The target was a DUF1436 domain-containing protein from Hyphomicrobiales.

Target sequence: MSRTGILPSRQCADIHRTERFISVEPLSGYSLIAREDDGYVIYLAPDASDAELGRALLDALGRSRFIWPPDEPEFFKAERYMRCYRDWQQDIMSRYGYRTKREAYKSMEWCRAKRSEGRTSIYPHKRDKPEYWTDLPPDRTVVIPETADAAMAGAALRLALDRCE

Starting minibinder: MSRKKYNLTSEQFVEVVEELLEELEENLGRALEIFDEINEVLESFPGDPGDPHAARLWELYYKAIKIVREEL

This is the structural model for those sequences.
């Protein structure tokens, strides 16, 4: 007897925004999701157009892999996950001139996108002291059809970013 | 997809996954059902890699994956 698991297929991406950049990257996995080893990230100016932002989001979602964990157990090693994250942290600090992680994170906003079952849902988050981020209530989630074009997807993502606290 | 099934703190996510992992180790005949439960719990975890418990949750998840893979 064989199963593929309880979660429906989906594509995921992370989006971070500060006063200096917006980054958009694919996330792959299953229930736990992480950056791919290739470190693919799209960087944009914070004032990027809705179309530019939407193209980045759609591109990142298109690169996301839905992985049944027993098929690729090495993808789910904590060391790989943490290394990919640290590499991104170093990349943004180098590119945008942050001297410390605290400086980069002080006003950082985070959204996560999940595209599944005909819809893309974009989840804003709240910064939490002394912790990092927590969820916002479900009425803050921005939902669009998966058929949304770049302009609509970008406007939705900007709205979700604006809803971050 | 508009609603999370679990609304827990990061510390509470660790506690829940630890309890489910213990059950898995004792009930090898139910491995896939318990793995489904682990995935449902973790779906509600926000997943911020800066969360102080993120690495621990990934370690526990990897252990669960290895157990399930051996049963398949």
């Amino acid at each position: 007897m064989s199963r593929t698991g309880i979660l429906p297929s989906r594509q995921c991406a992370d989006i971070h925004r500060t006063e200096r950049f917006i980054s958009v990257e694919p996330l792959s996995g299953y229930s736990l999701i992480a950056r791919e080893d290739d470190g693919y990230v799209i960087y944009l100016a914070p004032d990027a157009s809705d179309a530019e932002l939407g193209r980045a989001l759609l591109d990142a979602l298109g690169r996301s892999r839905f992985i049944w964990p027993p098929d690729e157990p090495e993808f789910f090693k904590a060391e790989r996950y943490m290394r990919c994250y640290r590499d991104w942290q170093q990349d943004i600090m180098s590119r945008y001139g942050y001297r410390t992680k605290r400086e980069a994170y002080k006003s950082m906003e985070w959204c996560r996108a999940k595209r599944s079952e005909g819809r893309t849902s974009i989840y804003p988050h709240k910064r939490d002291k002394p912790e990092y981020w927590t969820d916002l209530p479900p009425d803050r989630t921005v939902v669009i059809p998966e058929t949304a074009d770049a302009a609509m997807a970008g406007a939705a993502l900007r709205l979700a970013l604006d809803r971050c606290e | 997809m508009s609603r999370k099934k679990y609304n827990l703190t990061s510390e509470q996510f660790v506690e829940v996954v630890e309890e489910l992992l213990e059950e898995l180790e004792e009930n090898l005949g139910r491995a896939l059902e318990i793995f489904d439960e682990i995935n449902e719990v973790l779906e509600s975890f926000p997943g911020d890699p800066g969360d102080p418990h993120a690495a621990r949750l990934w370690e526990l998840y990897y252990k669960a994956i290895k157990i399930v893979r051996e049963e398949l």

All structures and outcomes were computed, with a score of the predicted interface standing in for laboratory measurement.

The first variant made three changes to the binder: Phe35→Leu, Asp48→Glu and Tyr62→Trp. On the target, Phe35 had touched Trp68 and Pro69; Asp48 had touched Trp110, Tyr132 and Trp133; and Tyr62 had met Pro73, Glu74 and Lys77. The variant was inferior to the start by the score. It could not be placed reliably, leaving no contacts to explain why.

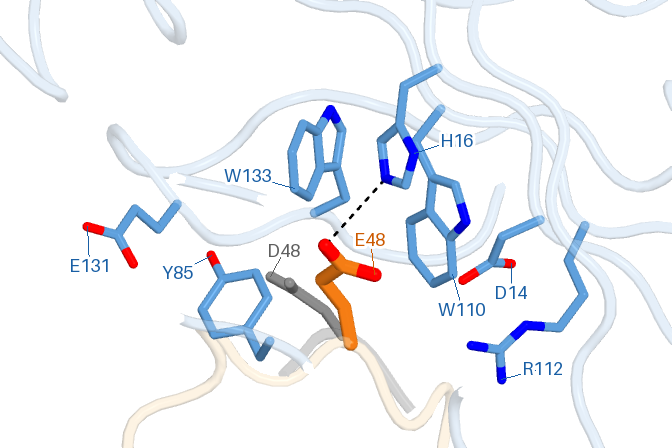
Asp48→Glu is shown near target Trp110, Arg112 and Trp133, with the old side chain gray, the new one orange and the target's residues blue. Here and below, any dashes link polar atoms that lie close in one sampled model; a bond that most other predictions lack is treated as absent in the text.

Next came Ala54→Pro and Ile65→Gln, in the binder's third helix. Ala54 had grazed target Tyr81, while Ile65 had rested on Pro69, Pro73 and Phe76. By the score this was inferior, again without a dependable pose. Proline may have disturbed the helix, or glutamine may have suited the nonpolar patch poorly.

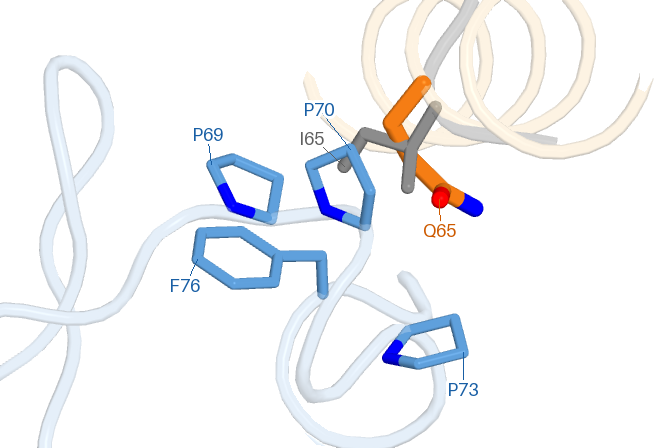
Ile65→Gln is shown with target Pro69, Pro73 and Phe76.

Phe45→Leu altered a loop residue that skimmed target Leu32, and Tyr61→Asp removed a ring that hydrogen-bonded to target Ser31 and lay against Leu32, Pro69 and Phe76. The variant scored about level with the start. Asp61 kept only the Leu32 contact, a loss that was surprisingly well tolerated.

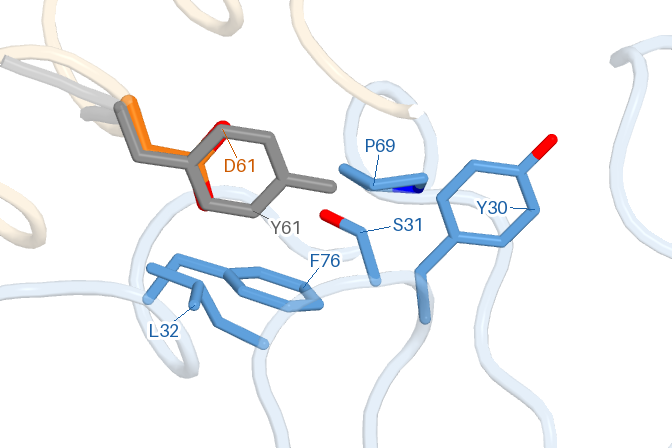
Tyr61→Asp appears beside target Ser31, Leu32, Pro69 and Phe76.

Phe35→Trp enlarged the second-helix ring on target Trp68 and Pro69, while Gly47→Asn added a loop side chain where glycine had just reached target Tyr81, Trp110 and Arg112. Superior by the score, this became the running best. Trp35 kept the same partners, and Asn47 hydrogen-bonded to the target's Tyr81, Arg112 and Ile33 backbone. Those bonds plausibly anchored the loop, though the larger ring may also have contributed.

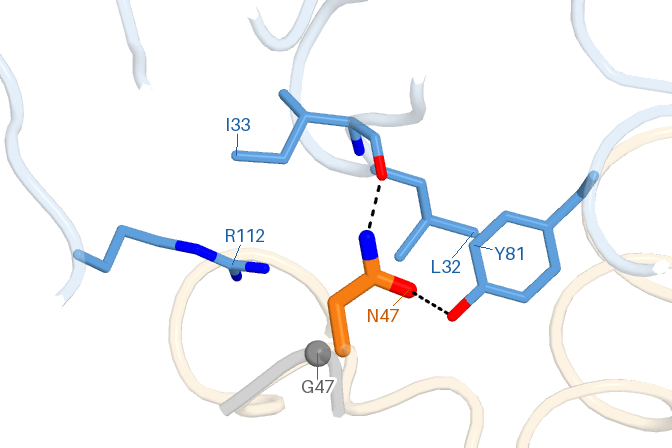
Gly47→Asn is drawn among target Ile33, Tyr81 and Arg112.

Onto that design went Lys4→Arg, Glu25→Arg and Asp48→Asn. Only Asp48 had steady target partners: Trp110, Tyr132 and Trp133. The result was inferior by the score. Asn48 kept a hydrogen bond to the Trp133 backbone but left Trp110, and the binder's Asn47 backbone lost its bonds to Tyr81 and Arg112. A shifted loop may have been responsible, but no single change could be blamed.

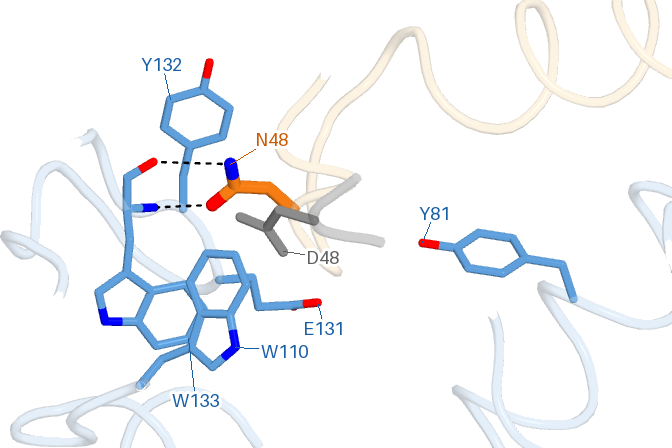
Asp48→Asn is shown with target Trp110, Tyr132 and Trp133.

Another variant combined Pro46→Glu, Asp48→Asn and Trp58→Phe. The backbone of Pro46 had bonded to target Arg112, Asp48 had the same aromatic neighbors, and Trp58 had occupied a target pocket of Leu32, Ile33, Ala34, Phe76, Ala78 and Tyr81. It proved superior by the score, and all three changes were carried forward. Glu46 formed a salt bridge with target Lys114 and a hydrogen bond with His125, Asn48 touched Trp110 and Trp133, and Phe58 retained most of the pocket. Pairing an acid with that basic patch may have helped, although it was not tested alone.

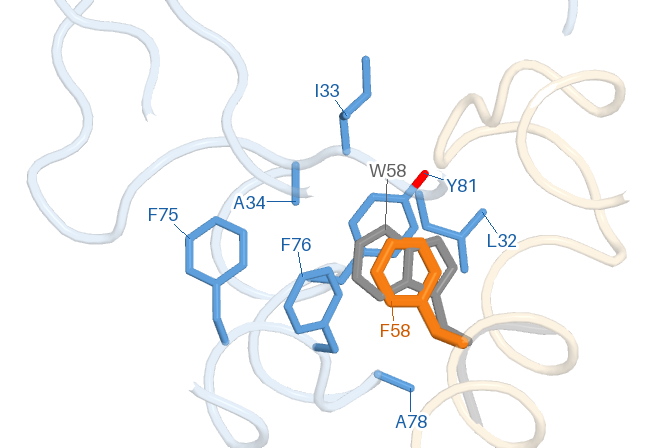
Trp58→Phe appears among target Leu32, Phe76, Ala78 and Tyr81.

Tyr62→Asp and Lys66→Met followed, in the third helix. Tyr62 had leaned on target Pro73 and Lys77 and hydrogen-bonded to Glu74, while Lys66 had brushed Pro73. By the score, the pair was far inferior to the running best. Asp62 made a salt bridge with Lys77 and Met66 settled against Pro73, but these apparently could not replace the ring. An acid near Glu74 may also have been unfavorable.

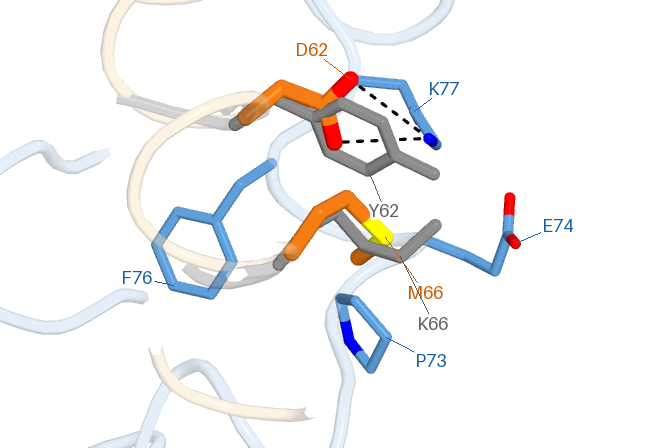
Tyr62→Asp and Lys66→Met are drawn with target Pro73, Glu74 and Lys77.

Leu32→Thr changed the binder's own Leu32, which had no stable target contact, and Phe58→Tyr added a hydroxyl to the ring lying on target Leu32, Phe76, Ala78 and Tyr81. This variant was far inferior by the score. Tyr58 kept those partners and even bonded to the target's Ile33 backbone. Burying a hydroxyl may have been costly, or threonine may have weakened the second helix.

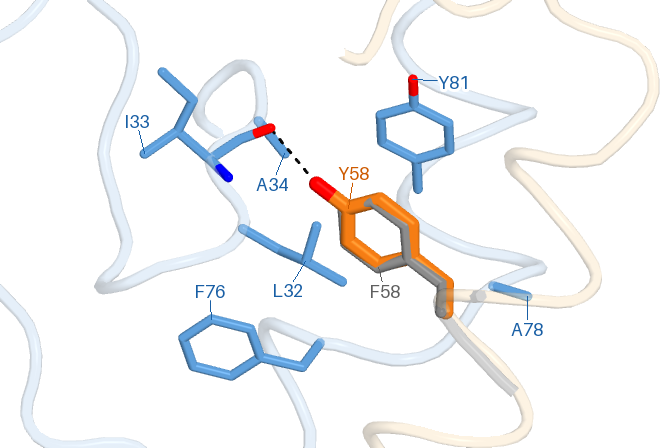
Phe58→Tyr is shown among target Leu32, Ile33, Phe76 and Tyr81.

Leu28→Pro, in a binder loop, came with Glu71→Tyr, at the end of the third helix. Neither old residue had consistently touched the target. The variant was far superior by the score and became the running best. The new residues made no steady contact either, but binder Leu72 now lay on target Trp68 and Pro70, while binder Glu43 lost its salt bridges. The contacts did not readily explain so large a gain; an effect on the binder's shape was possible.

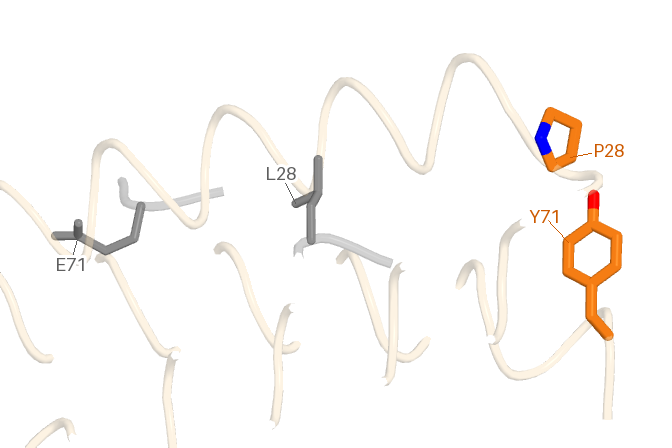
Leu28→Pro and Glu71→Tyr are shown with the old binder laid onto the new pose.

Tyr6→Phe changed a residue with no regular target partner, and Glu46→Pro removed salt bridges to target Arg112 and Lys114. The score hardly moved. Pro46 bonded to Arg112 through its backbone, and binder Glu43 paired again with target Arg10, perhaps in compensation.

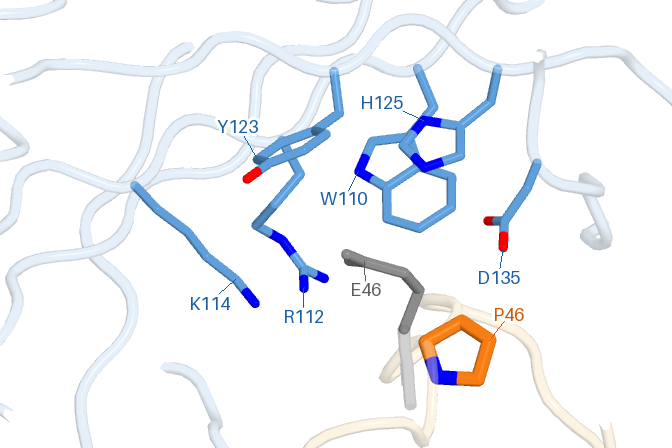
Glu46→Pro appears near target Arg112, Lys114 and His125.

Phe58→Trp restored the larger ring in the pocket, alongside Glu59→Arg at a position that grazed target Ala78. This roughly tied with the running best. Trp58 additionally reached target Ile33, and Arg59 stayed peripheral. The pocket seemed to accept either ring.

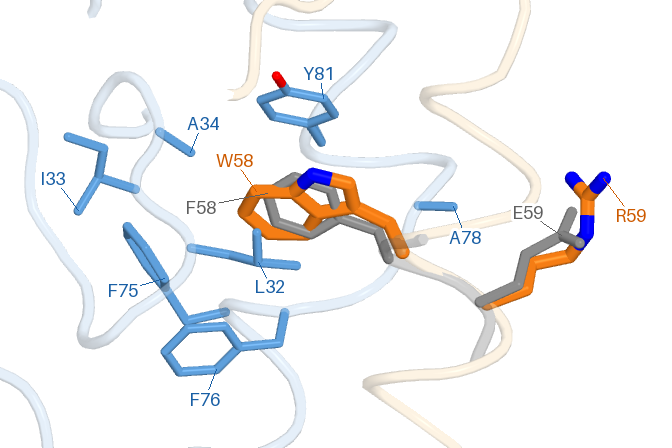
Phe58→Trp and Glu59→Arg are drawn with target Ile33, Phe76, Ala78 and Tyr81.

Then came Glu43→Phe, Ala55→Gly and Phe58→Leu, replacing residues that touched target Leu7, Met82 and the pocket, respectively. The variant was neither superior nor inferior by the score. Phe43 spread over target Leu7, Pro8 and Arg10, Gly55 lost Met82, and Leu58 held the pocket except for Ala34. Gains and losses may have canceled.

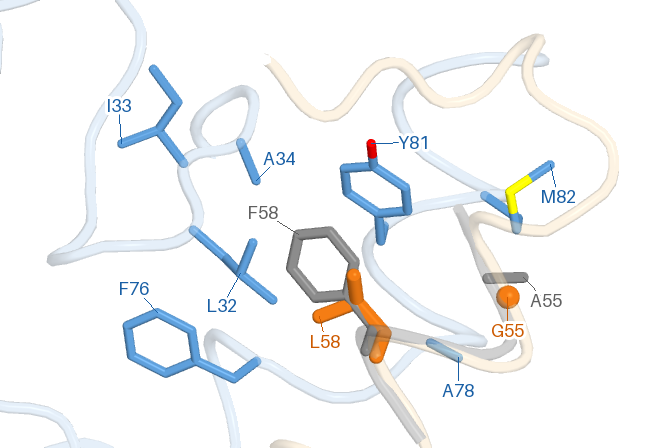
Phe58→Leu and Ala55→Gly are shown near target Leu32, Ala78, Tyr81 and Met82.

Lys4→Arg and Glu40→Ile replaced a lysine paired with target Asp135 and a glutamate that skimmed target Ile6. The score was essentially unchanged. Arg4 preserved the salt bridge, as its charge would suggest, and Ile40 sat more closely on Ile6 without evident benefit.

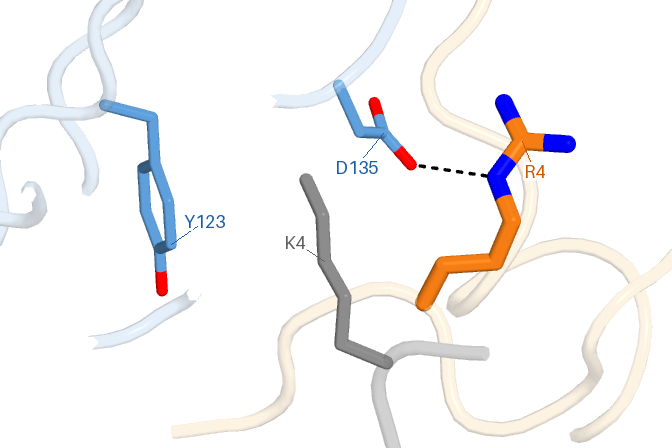
Lys4→Arg appears beside target Tyr123 and Asp135.

Glu46→Pro, Asn48→Asp and Phe58→Trp together undid an earlier step. On the target, Glu46 had engaged Arg112 and Lys114, Asn48 had touched Trp110 and Trp133, and Phe58 had filled the pocket. The variant scored on a par with the running best. Pro46 bonded to Arg112, Asp48 kept Trp110, Trp58 added Ile33, and binder Glu43 regained salt bridges to target Arg10 and Lys114. The earlier advantage apparently depended on the surrounding sequence.

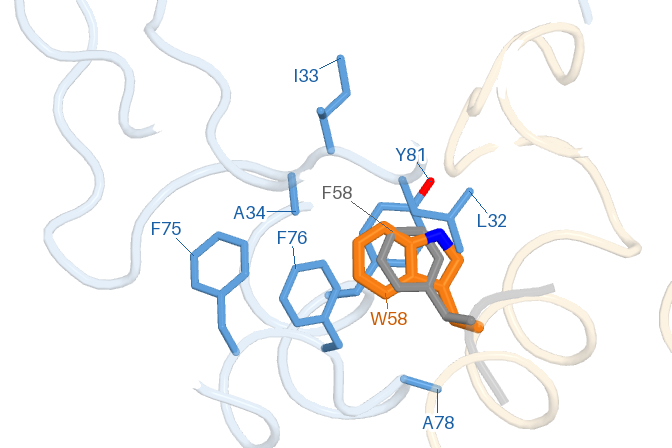
Phe58→Trp is drawn among target Leu32, Ile33, Phe76 and Tyr81.

Leu42→Met and Asp51→Gln changed residues resting on target Leu32 and Tyr132, respectively. By the score there was little difference. Each replacement kept its predecessor's partner, suggesting that neither contact required an exact side chain.

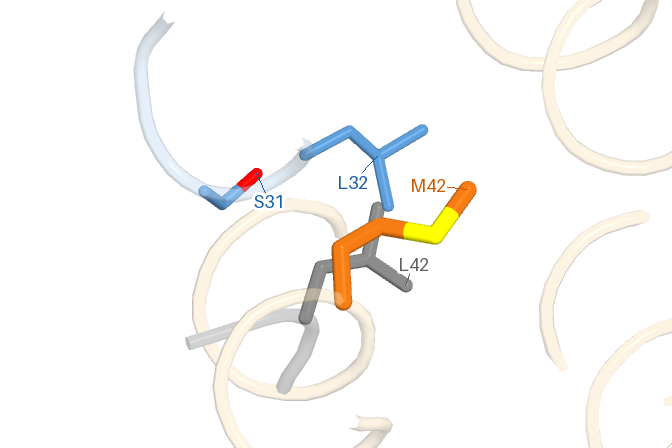
Leu42→Met is shown with target Ser31 and Leu32.

Ser10→Leu was combined with Tyr62→Gln and Ile65→Leu. Ser10 had brushed target Tyr132, Tyr62 had met Pro73, Glu74 and Lys77, and Ile65 had covered Pro69, Pro73 and Phe76. The combination came out inferior by the score. Leu10 remained marginal, Gln62 traded the Glu74 hydrogen bond for one to the Pro73 backbone, and Leu65 exchanged Phe76 for Pro70. Losing the ring or the shape of isoleucine may have loosened the third helix's fit.

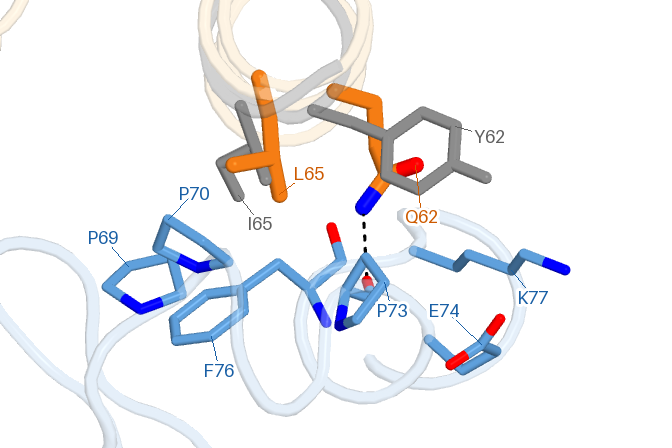
Tyr62→Gln and Ile65→Leu appear with target Pro69, Pro73, Glu74 and Phe76.

Ser2→Gly, Asn39→Tyr and Asp51→Glu were tried together. Ser2 had grazed target Tyr123, Asn39 had touched Tyr30 and hydrogen-bonded to Ser31, and Asp51 had rested on Tyr132. The score stayed about the same. Gly2 had no lasting partner, Glu51 kept Tyr132, and Tyr39 lay on target Leu7 and Tyr30, its packing perhaps offsetting the lost bond.

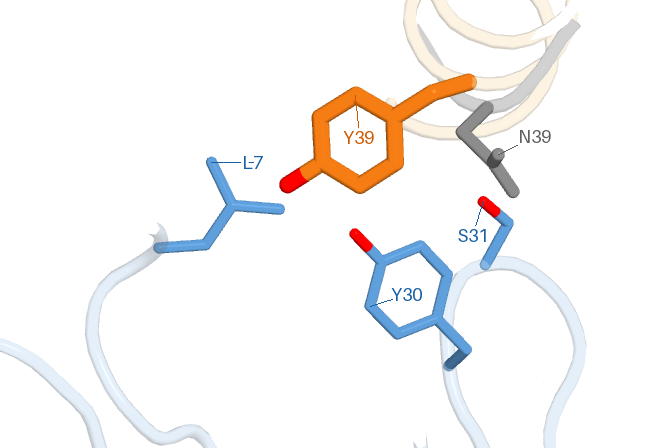
Asn39→Tyr is drawn near target Leu7, Tyr30 and Ser31.

The best design overall, far superior to the start by the score and with a confidently predicted interface, carried Leu28→Pro, Phe35→Trp, Pro46→Glu, Gly47→Asn, Asp48→Asn, Trp58→Phe and Glu71→Tyr.

Its sequence: MSRKKYNLTSEQFVEVVEELLEELEENPGRALEIWDEINEVLESFENNPGDPHAARLFELYYKAIKIVREYL

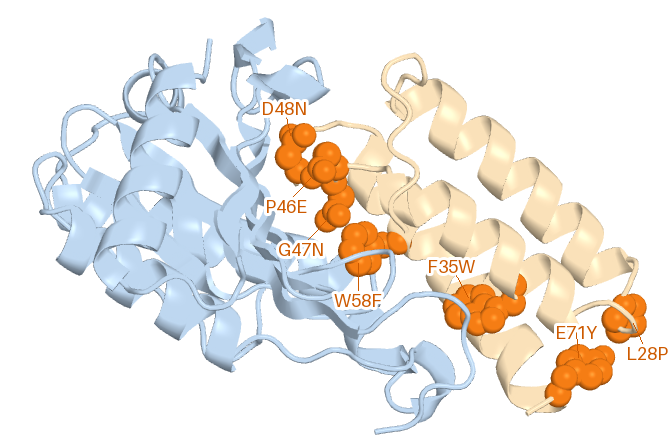
The whole complex is shown with the target pale blue, the binder pale orange and the side chains that differ from the start as orange spheres.

The predictions favored a binder whose third helix covered the target's nonpolar surface: a hydrophobic side chain at 58, whether Phe, Trp or Leu, between target Leu32, Phe76 and Tyr81, with Tyr62 and Ile65 around target Pro73. They also favored Trp35 against target Trp68 and Pro69, together with a hydrogen-bonding Asn47 beside target Tyr81 and Arg112. Binder Pro28 and Tyr71 helped as a pair, apparently indirectly, whereas individual salt bridges seemed exchangeable, and positions 39, 42, 43, 51 and 61 tolerated replacement. The changes to avoid, each seen only in combination with others, were chiefly replacing Tyr62 or Ile65, adding a hydroxyl at 58, and putting proline in the third helix.